User: The target is an SMP domain-containing protein from Hypocreomycetidae, possibly a single domain of it: MERDIPQKDELQARAMEGRPITQSEASTIAANESDMTGRGPIKGGTAATAQSIHDRQQHFLEKAGDIARKPIDEITKKDAAEVQSAEEHL

The starting design is a 65-residue minibinder: PKFETKQDILKFIKQILKGGGKSADEARKTLKKLKKEVEEIEDEETKDILNIFIRIANRIIKLLA

Here is the predicted structure of the unmutated complex.
Amino acid sequence: MERDIPQKDELQARAMEGRPITQSEASTIAANESDMTGRGPIKGGTAATAQSIHDRQQHFLEKAGDIARKPIDEITKKDAAEVQSAEEHL
Amino acid sequence: PKFETKQDILKFIKQILKGGGKSADEARKTLKKLKKEVEEIEDEETKDILNIFIRIANRIIKLLA
Repeated sequence: MERDIPQKDELQARAMEGRPITQSEASTIAANESDMTGRGPIKGGTAATAQSIHDRQQHFLEKAGDIARKPIDEITKKDAAEVQSAEEHL
Repeated sequence: PKFETKQDILKFIKQILKGGGKSADEARKTLKKLKKEVEEIEDEETKDILNIFIRIANRIIKLLA
């Protein structure tokens, strides 16, 4: 195959470095796994890992964005805790 | 007081989240300048809070690069 599919460990290392795993990449891996299996993506496999990492990264960006769009005087301790929690799950 | 530094950091986070206007390299240069401003702050509580936002901004830059 001419496709260059990253391994699960490679994806986890990229996530630990703070580098993005895109939705397009996750979808491509899932399609390739489905082609290889003839059934669907591998349960607990590379595609599932990529999708989980992408979802967590998007959640963090969404929480950071929610706070950044607030007036400064409306930013609360709860808001800060939510962004820190999302950061810790990355 | 360093109220201007806090405002500059939050404005910077808003700007990089929009994804327009600056390259990752330009964003990193701006963040480095803001970090230096934070390091000059004498109030440790304020400094600690603003360093959290600096860390968050750095993570955002990496994710959007």

Where do they meet?

Expert: The site is mostly helical. On binder helix 1, Q7, L10, K14 and L17 cover the target's A64, A68 and I72. On binder helix 3, I56, I60 and L63 gather around target F60, while R55 and R59 form salt bridges with target E87. All structures and binding effects here are computed, not measured, and may be mistaken.

User: What does L17R+R55P do to the binder?

Expert: Predicted binding is greatly reduced, and no reliable pose emerges. Arginine puts a charge where leucine meets target A64 and A68, while proline removes the salt bridge to target E87 and may distort helix 3. Either could be responsible.

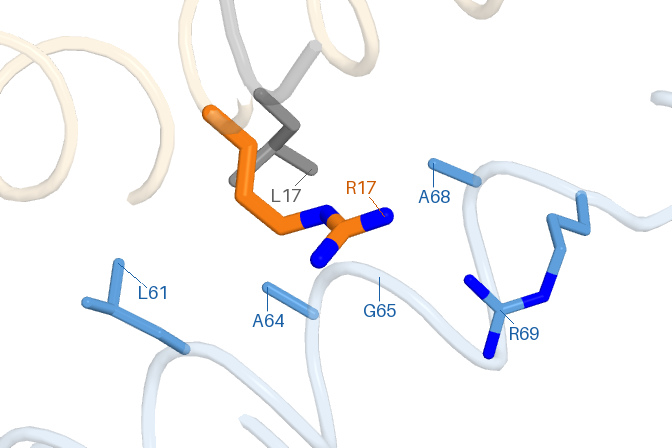
L17R is shown with the old side chain gray, the new one orange, and target L61, A64, G65, A68 and R69 blue. Only one of the repeated predictions is pictured each time, with dashes for its possible hydrogen bonds; the description keeps to bonds found in a majority of the models.

User: What about K14D+R59T?

Expert: The predicted effect is positive, and this variant becomes the working design. T59 stays against target F60, trades the salt bridge with E87 for a hydrogen bond, and no longer reaches L90. D14 loses lysine's hydrogen bond to the backbone of target A68. Elsewhere, binder F3 and K6 gain target I72, and binder L10 shifts from it to I75. Neither substitution can be credited alone.

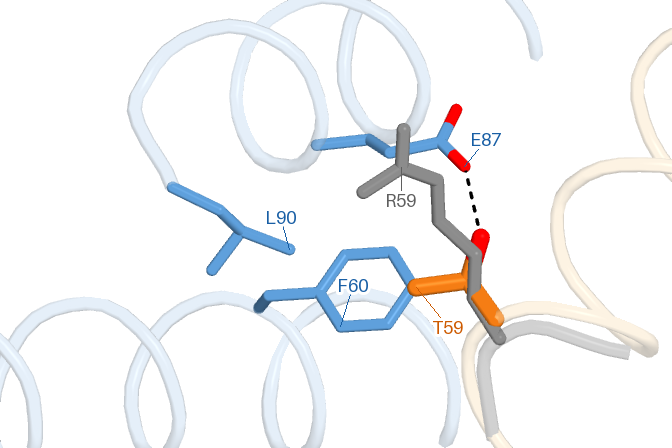
R59T is shown with target F60, E87 and L90.

User: And F3Y+L10I?

Expert: Predicted binding is improved, so both are carried forward. Y3 keeps the contact with target I72 and adds a hydrogen bond to D73. Where leucine meets only target I75, I10 spans A68, I72 and I75. Its branching may suit this nonpolar patch, though the tyrosine could matter as much.

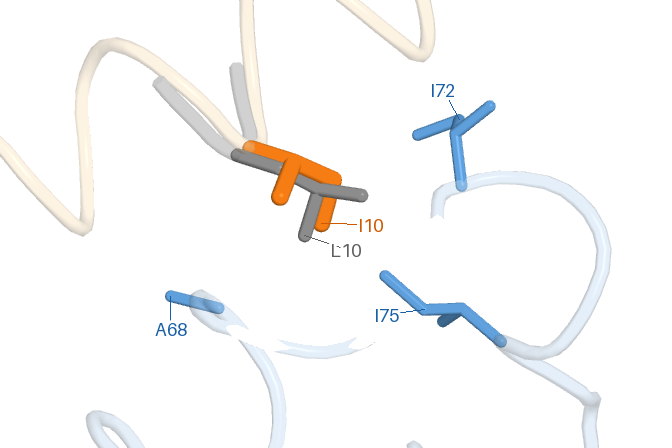
L10I is shown with target A68, I72 and I75.

User: How does N51E fare?

Expert: Predicted binding is essentially unchanged. Neither side chain at this helix 3 position makes lasting contact with the target, which probably explains why the charge matters little. The working design keeps N51.

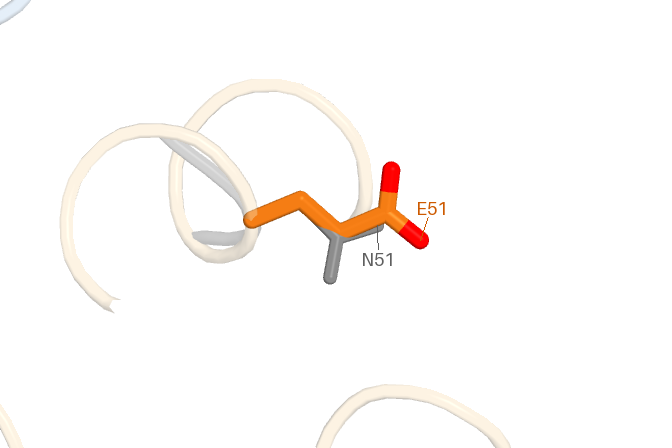
N51E is shown, with no target residue close enough to draw.

User: What happens with F53V+K62H?

Expert: The predicted effect is strongly negative, and the binder cannot be placed with confidence. In the working design, F53 on helix 3 rests against target I67, I75 and A80, and K62 against target G18. Valine may leave that hydrophobic patch underfilled, but histidine's share is unknown.

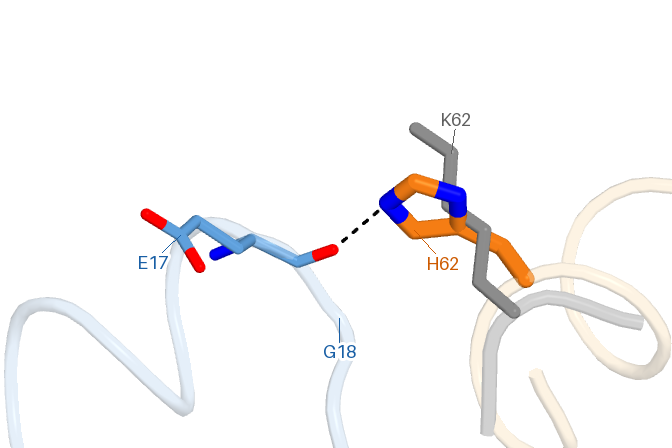
K62H is shown with target E17 and G18.

User: And I56V?

Expert: Predicted binding is improved, and V56 joins the working design. Valine touches the same target residues, F60 and V83, with one carbon fewer. Binder R55 meanwhile shifts its packing from target Q84 to E87. Since the substitution stands alone, the gain belongs to it, perhaps because a smaller side chain lets helix 3 settle more comfortably.

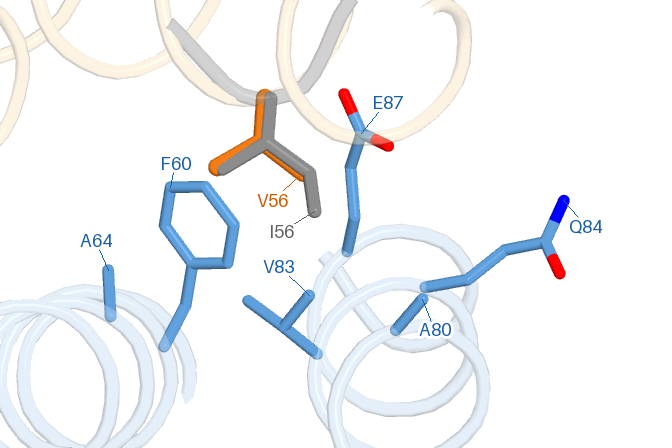
I56V is shown with target F60, A64, A80, V83, Q84 and E87.

User: What does I52V+L63F do?

Expert: It sharply reduces predicted binding. On helix 3, V52 retains target A80 and Q84, while F63 retains target Q57, F60 and L61 and adds G18. Binder E45 gains target K77, but binder R55 stops packing against E87. The ring may nudge the helix, although these contacts do not explain so large a drop.

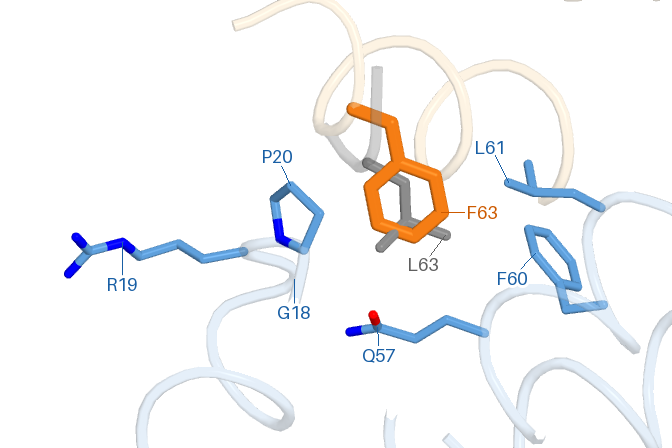
L63F is shown with target G18, R19, P20, Q57, F60 and L61.

User: How about K33R+A65L?

Expert: The predicted effect is about neutral, and neither is kept. Position 33 on helix 2 and position 65 at the binder's end have no stable target partner before or after. Binder D14, L63 and L64 pick up target A68, P20 and L61 respectively, without evident benefit.

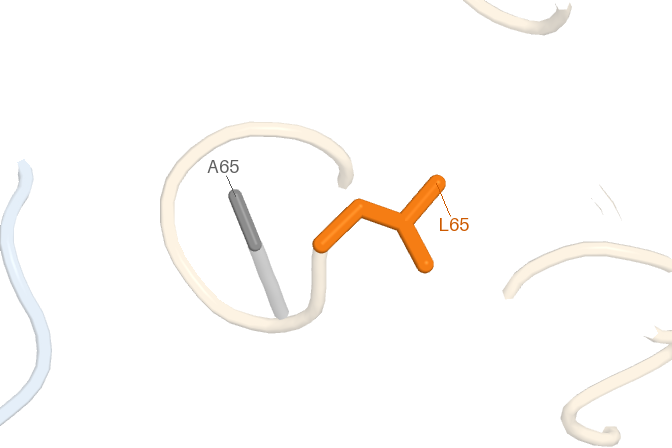
A65L is shown, with no target residue near enough to include.

User: And K2S?

Expert: Predicted binding stays about the same, so K2 remains. Neither lysine nor serine engages the target steadily from the start of helix 1, suggesting that this charge is dispensable.

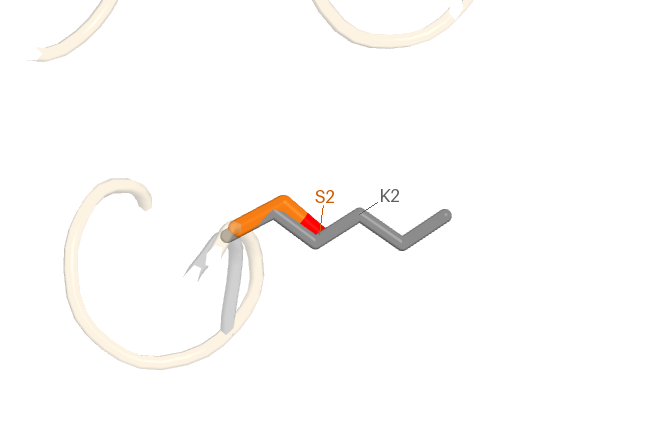
K2S is shown, with no target residue in drawing range.

User: What comes of Q7K+K33R?

Expert: Predicted binding is largely unchanged, and the working design stands. K7 lies against target I72 as glutamine does, plausibly using the nonpolar stem both share. R33 still has no steady partner, and a new contact between binder I13 and target A68 brings no clear gain.

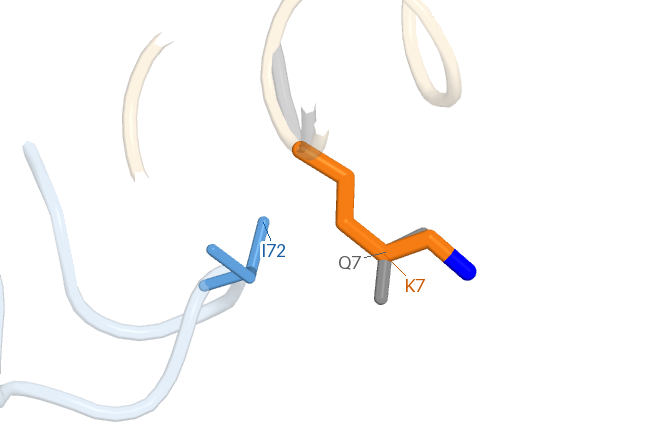
Q7K is shown with target I72.

User: What about R55N+L64D?

Expert: The predicted effect is negative. The short, neutral N55 only grazes target E87, losing the salt bridge. D64 gives up leucine's faint contact with target L61, and binder Q7 loses target I72. The missing charge pair is a plausible cause, but is not isolated.

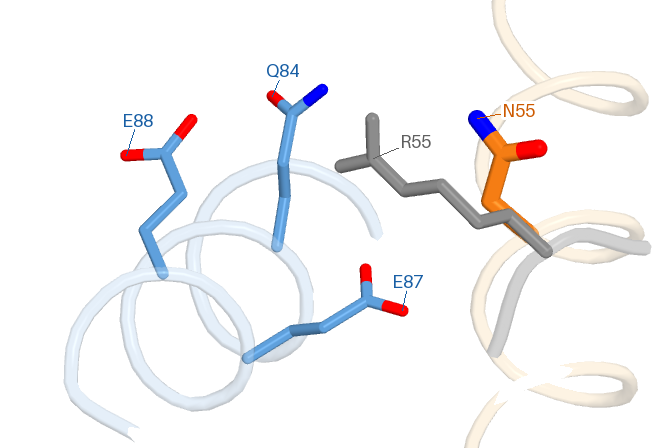
R55N is shown with target Q84, E87 and E88.

User: And L17Y+F53W?

Expert: Predicted binding is roughly unchanged, so neither is adopted. Y17 keeps target A64, adds L61 and G65, and hydrogen-bonds to the backbones of those two. W53 keeps target I67, I75 and A80 and adds D79 and V83. Binder I13 and L64 also gain contacts, but K6 loses its hydrogen bond to the backbone of target I72. The larger rings seem to fit together without a net advantage.

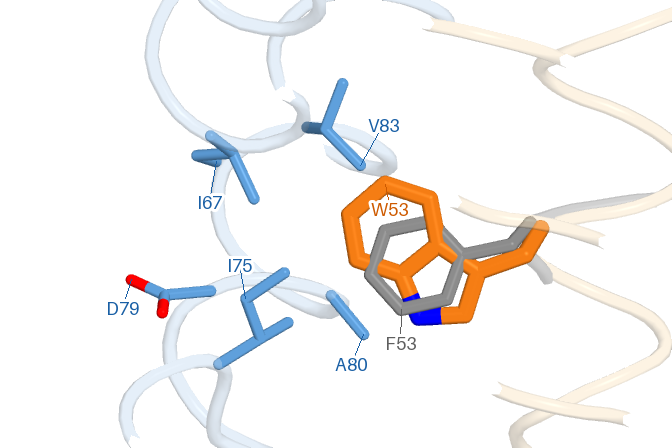
F53W is shown with target I67, I75, D79, A80 and V83.

User: How does L17M+V56I fare?

Expert: Predicted binding is much reduced. Binder position 17 switches from target A64 to L61, while I56 still meets target F60 and V83. Restoring isoleucine reverses an earlier gain and probably contributes, but the contacts alone do not account for the size of the loss.

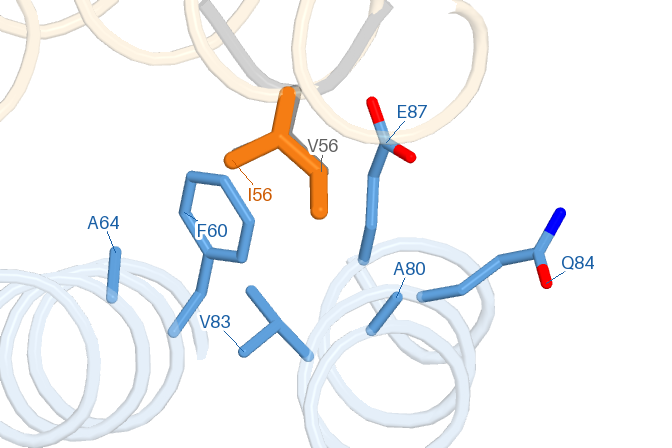
V56I is shown with target F60, A64, A80, V83, Q84 and E87.

User: What does R55Y+I60M do?

Expert: Its predicted effect is strongly negative, with no dependable bound arrangement. Tyrosine cannot reproduce arginine's salt bridge to target E87, and flexible methionine replaces a branched side chain seated on target F60 and L61. Either change could unsettle helix 3.

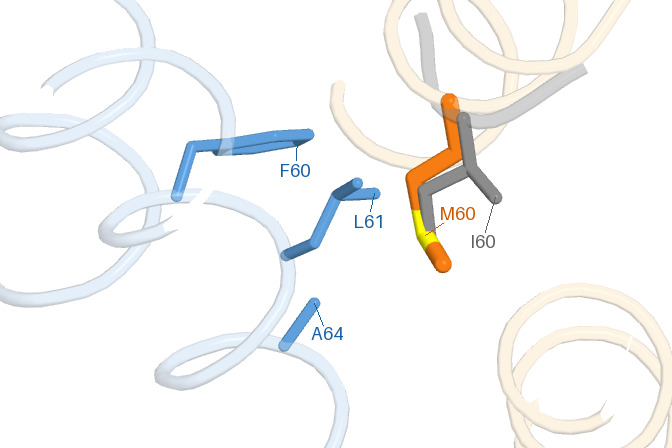
I60M is shown with target F60, L61 and A64.

User: And Y3W+T59M?

Expert: Predicted binding is greatly reduced. W3 only brushes target I72, on which tyrosine rests. M59 keeps target F60 and E87 and reaches L90, but loses threonine's hydrogen bond to E87. Binder L63 also gains target G18. The added packing apparently fails to offset the losses.

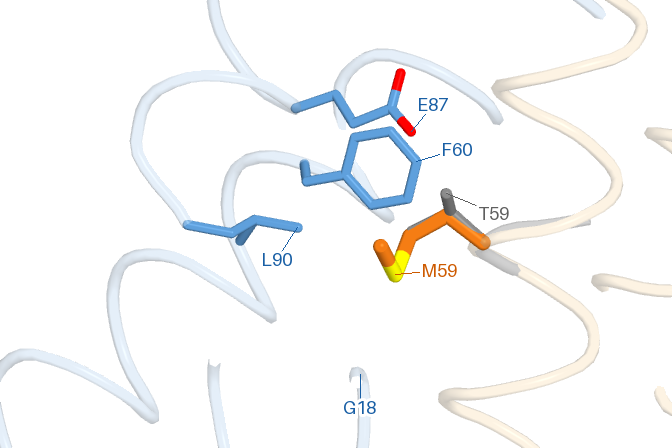
T59M is shown with target G18, F60, E87 and L90.

User: What about F53M+T59F?

Expert: The predicted effect is large and negative, leaving the pose uncertain. Methionine removes the ring that covers target I67, I75 and A80. Phenylalanine brings bulk beside target F60 and lacks a hydroxyl to offer E87. Both are plausible causes.

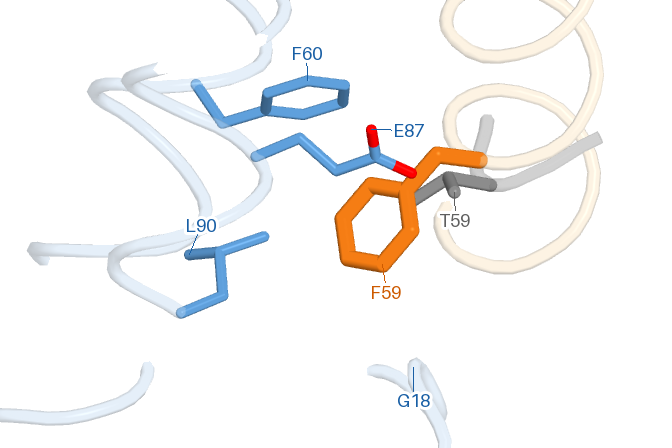
T59F is shown with target G18, F60, E87 and L90.

User: And K6W+V56Y?

Expert: Predicted binding is sharply reduced, and no trustworthy complex emerges. In the working design, K6 lies along target I72 and I75 and hydrogen-bonds to their backbones, which tryptophan is unlikely to mimic. Tyrosine may also crowd target F60 and V83, consistent with valine outperforming isoleucine there.

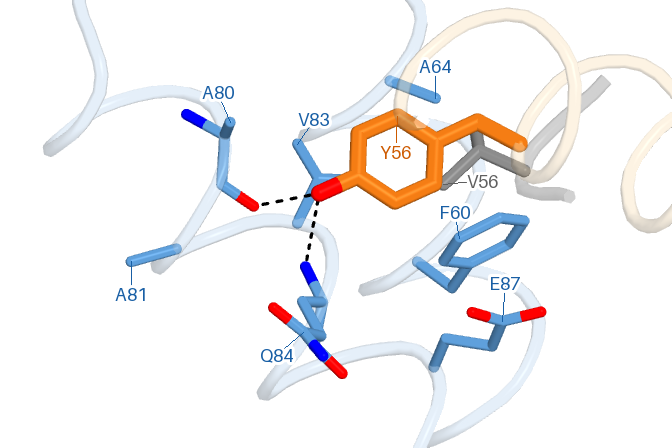
V56Y is shown with target F60, A64, A80, A81, V83, Q84 and E87.

User: Which design is best overall?

Expert: It is the working design carrying F3Y+L10I+K14D+I56V+R59T: PKYETKQDIIKFIDQILKGGGKSADEARKTLKKLKKEVEEIEDEETKDILNIFIRVANTIIKLLA

Its predicted binding is greatly improved over the start, and its interface is modelled with confidence. The earlier hydrogen bond from Y3 to target D73 is not among its steady contacts.

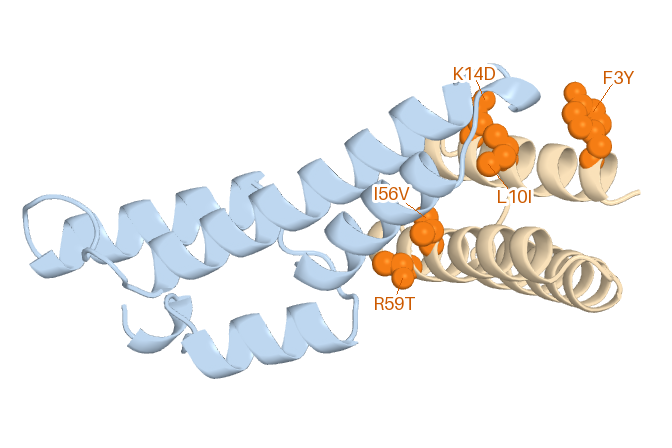
The whole final complex shows the target in pale blue and the binder in pale orange, with side chains that differ from the start as orange spheres.

User: What does this target want from a binder?

Expert: The predictions favor two helices covering a largely nonpolar surface. On helix 1, Y3, K6, Q7 and I10 surround target I72, with lysine supplying backbone hydrogen bonds and isoleucine extending to target A68 and I75. Binder L17 covers target A64.

On helix 3, they favor an aromatic residue at 53 for target I67, I75 and A80, a small valine at 56 for target F60 and V83, and aliphatic residues at 52, 60 and 63. Target E87 is best served by a salt bridge from R55 and a hydrogen bond from T59.

They argue against more bulk at binder position 56, large nonpolar residues at 59, a ring at 63, and losing the ring at 53 or the charge at 55. Of these preferences, only valine over isoleucine at 56 is isolated; the rest are inferred from paired substitutions. Extra contacts alone do not reliably improve predicted binding.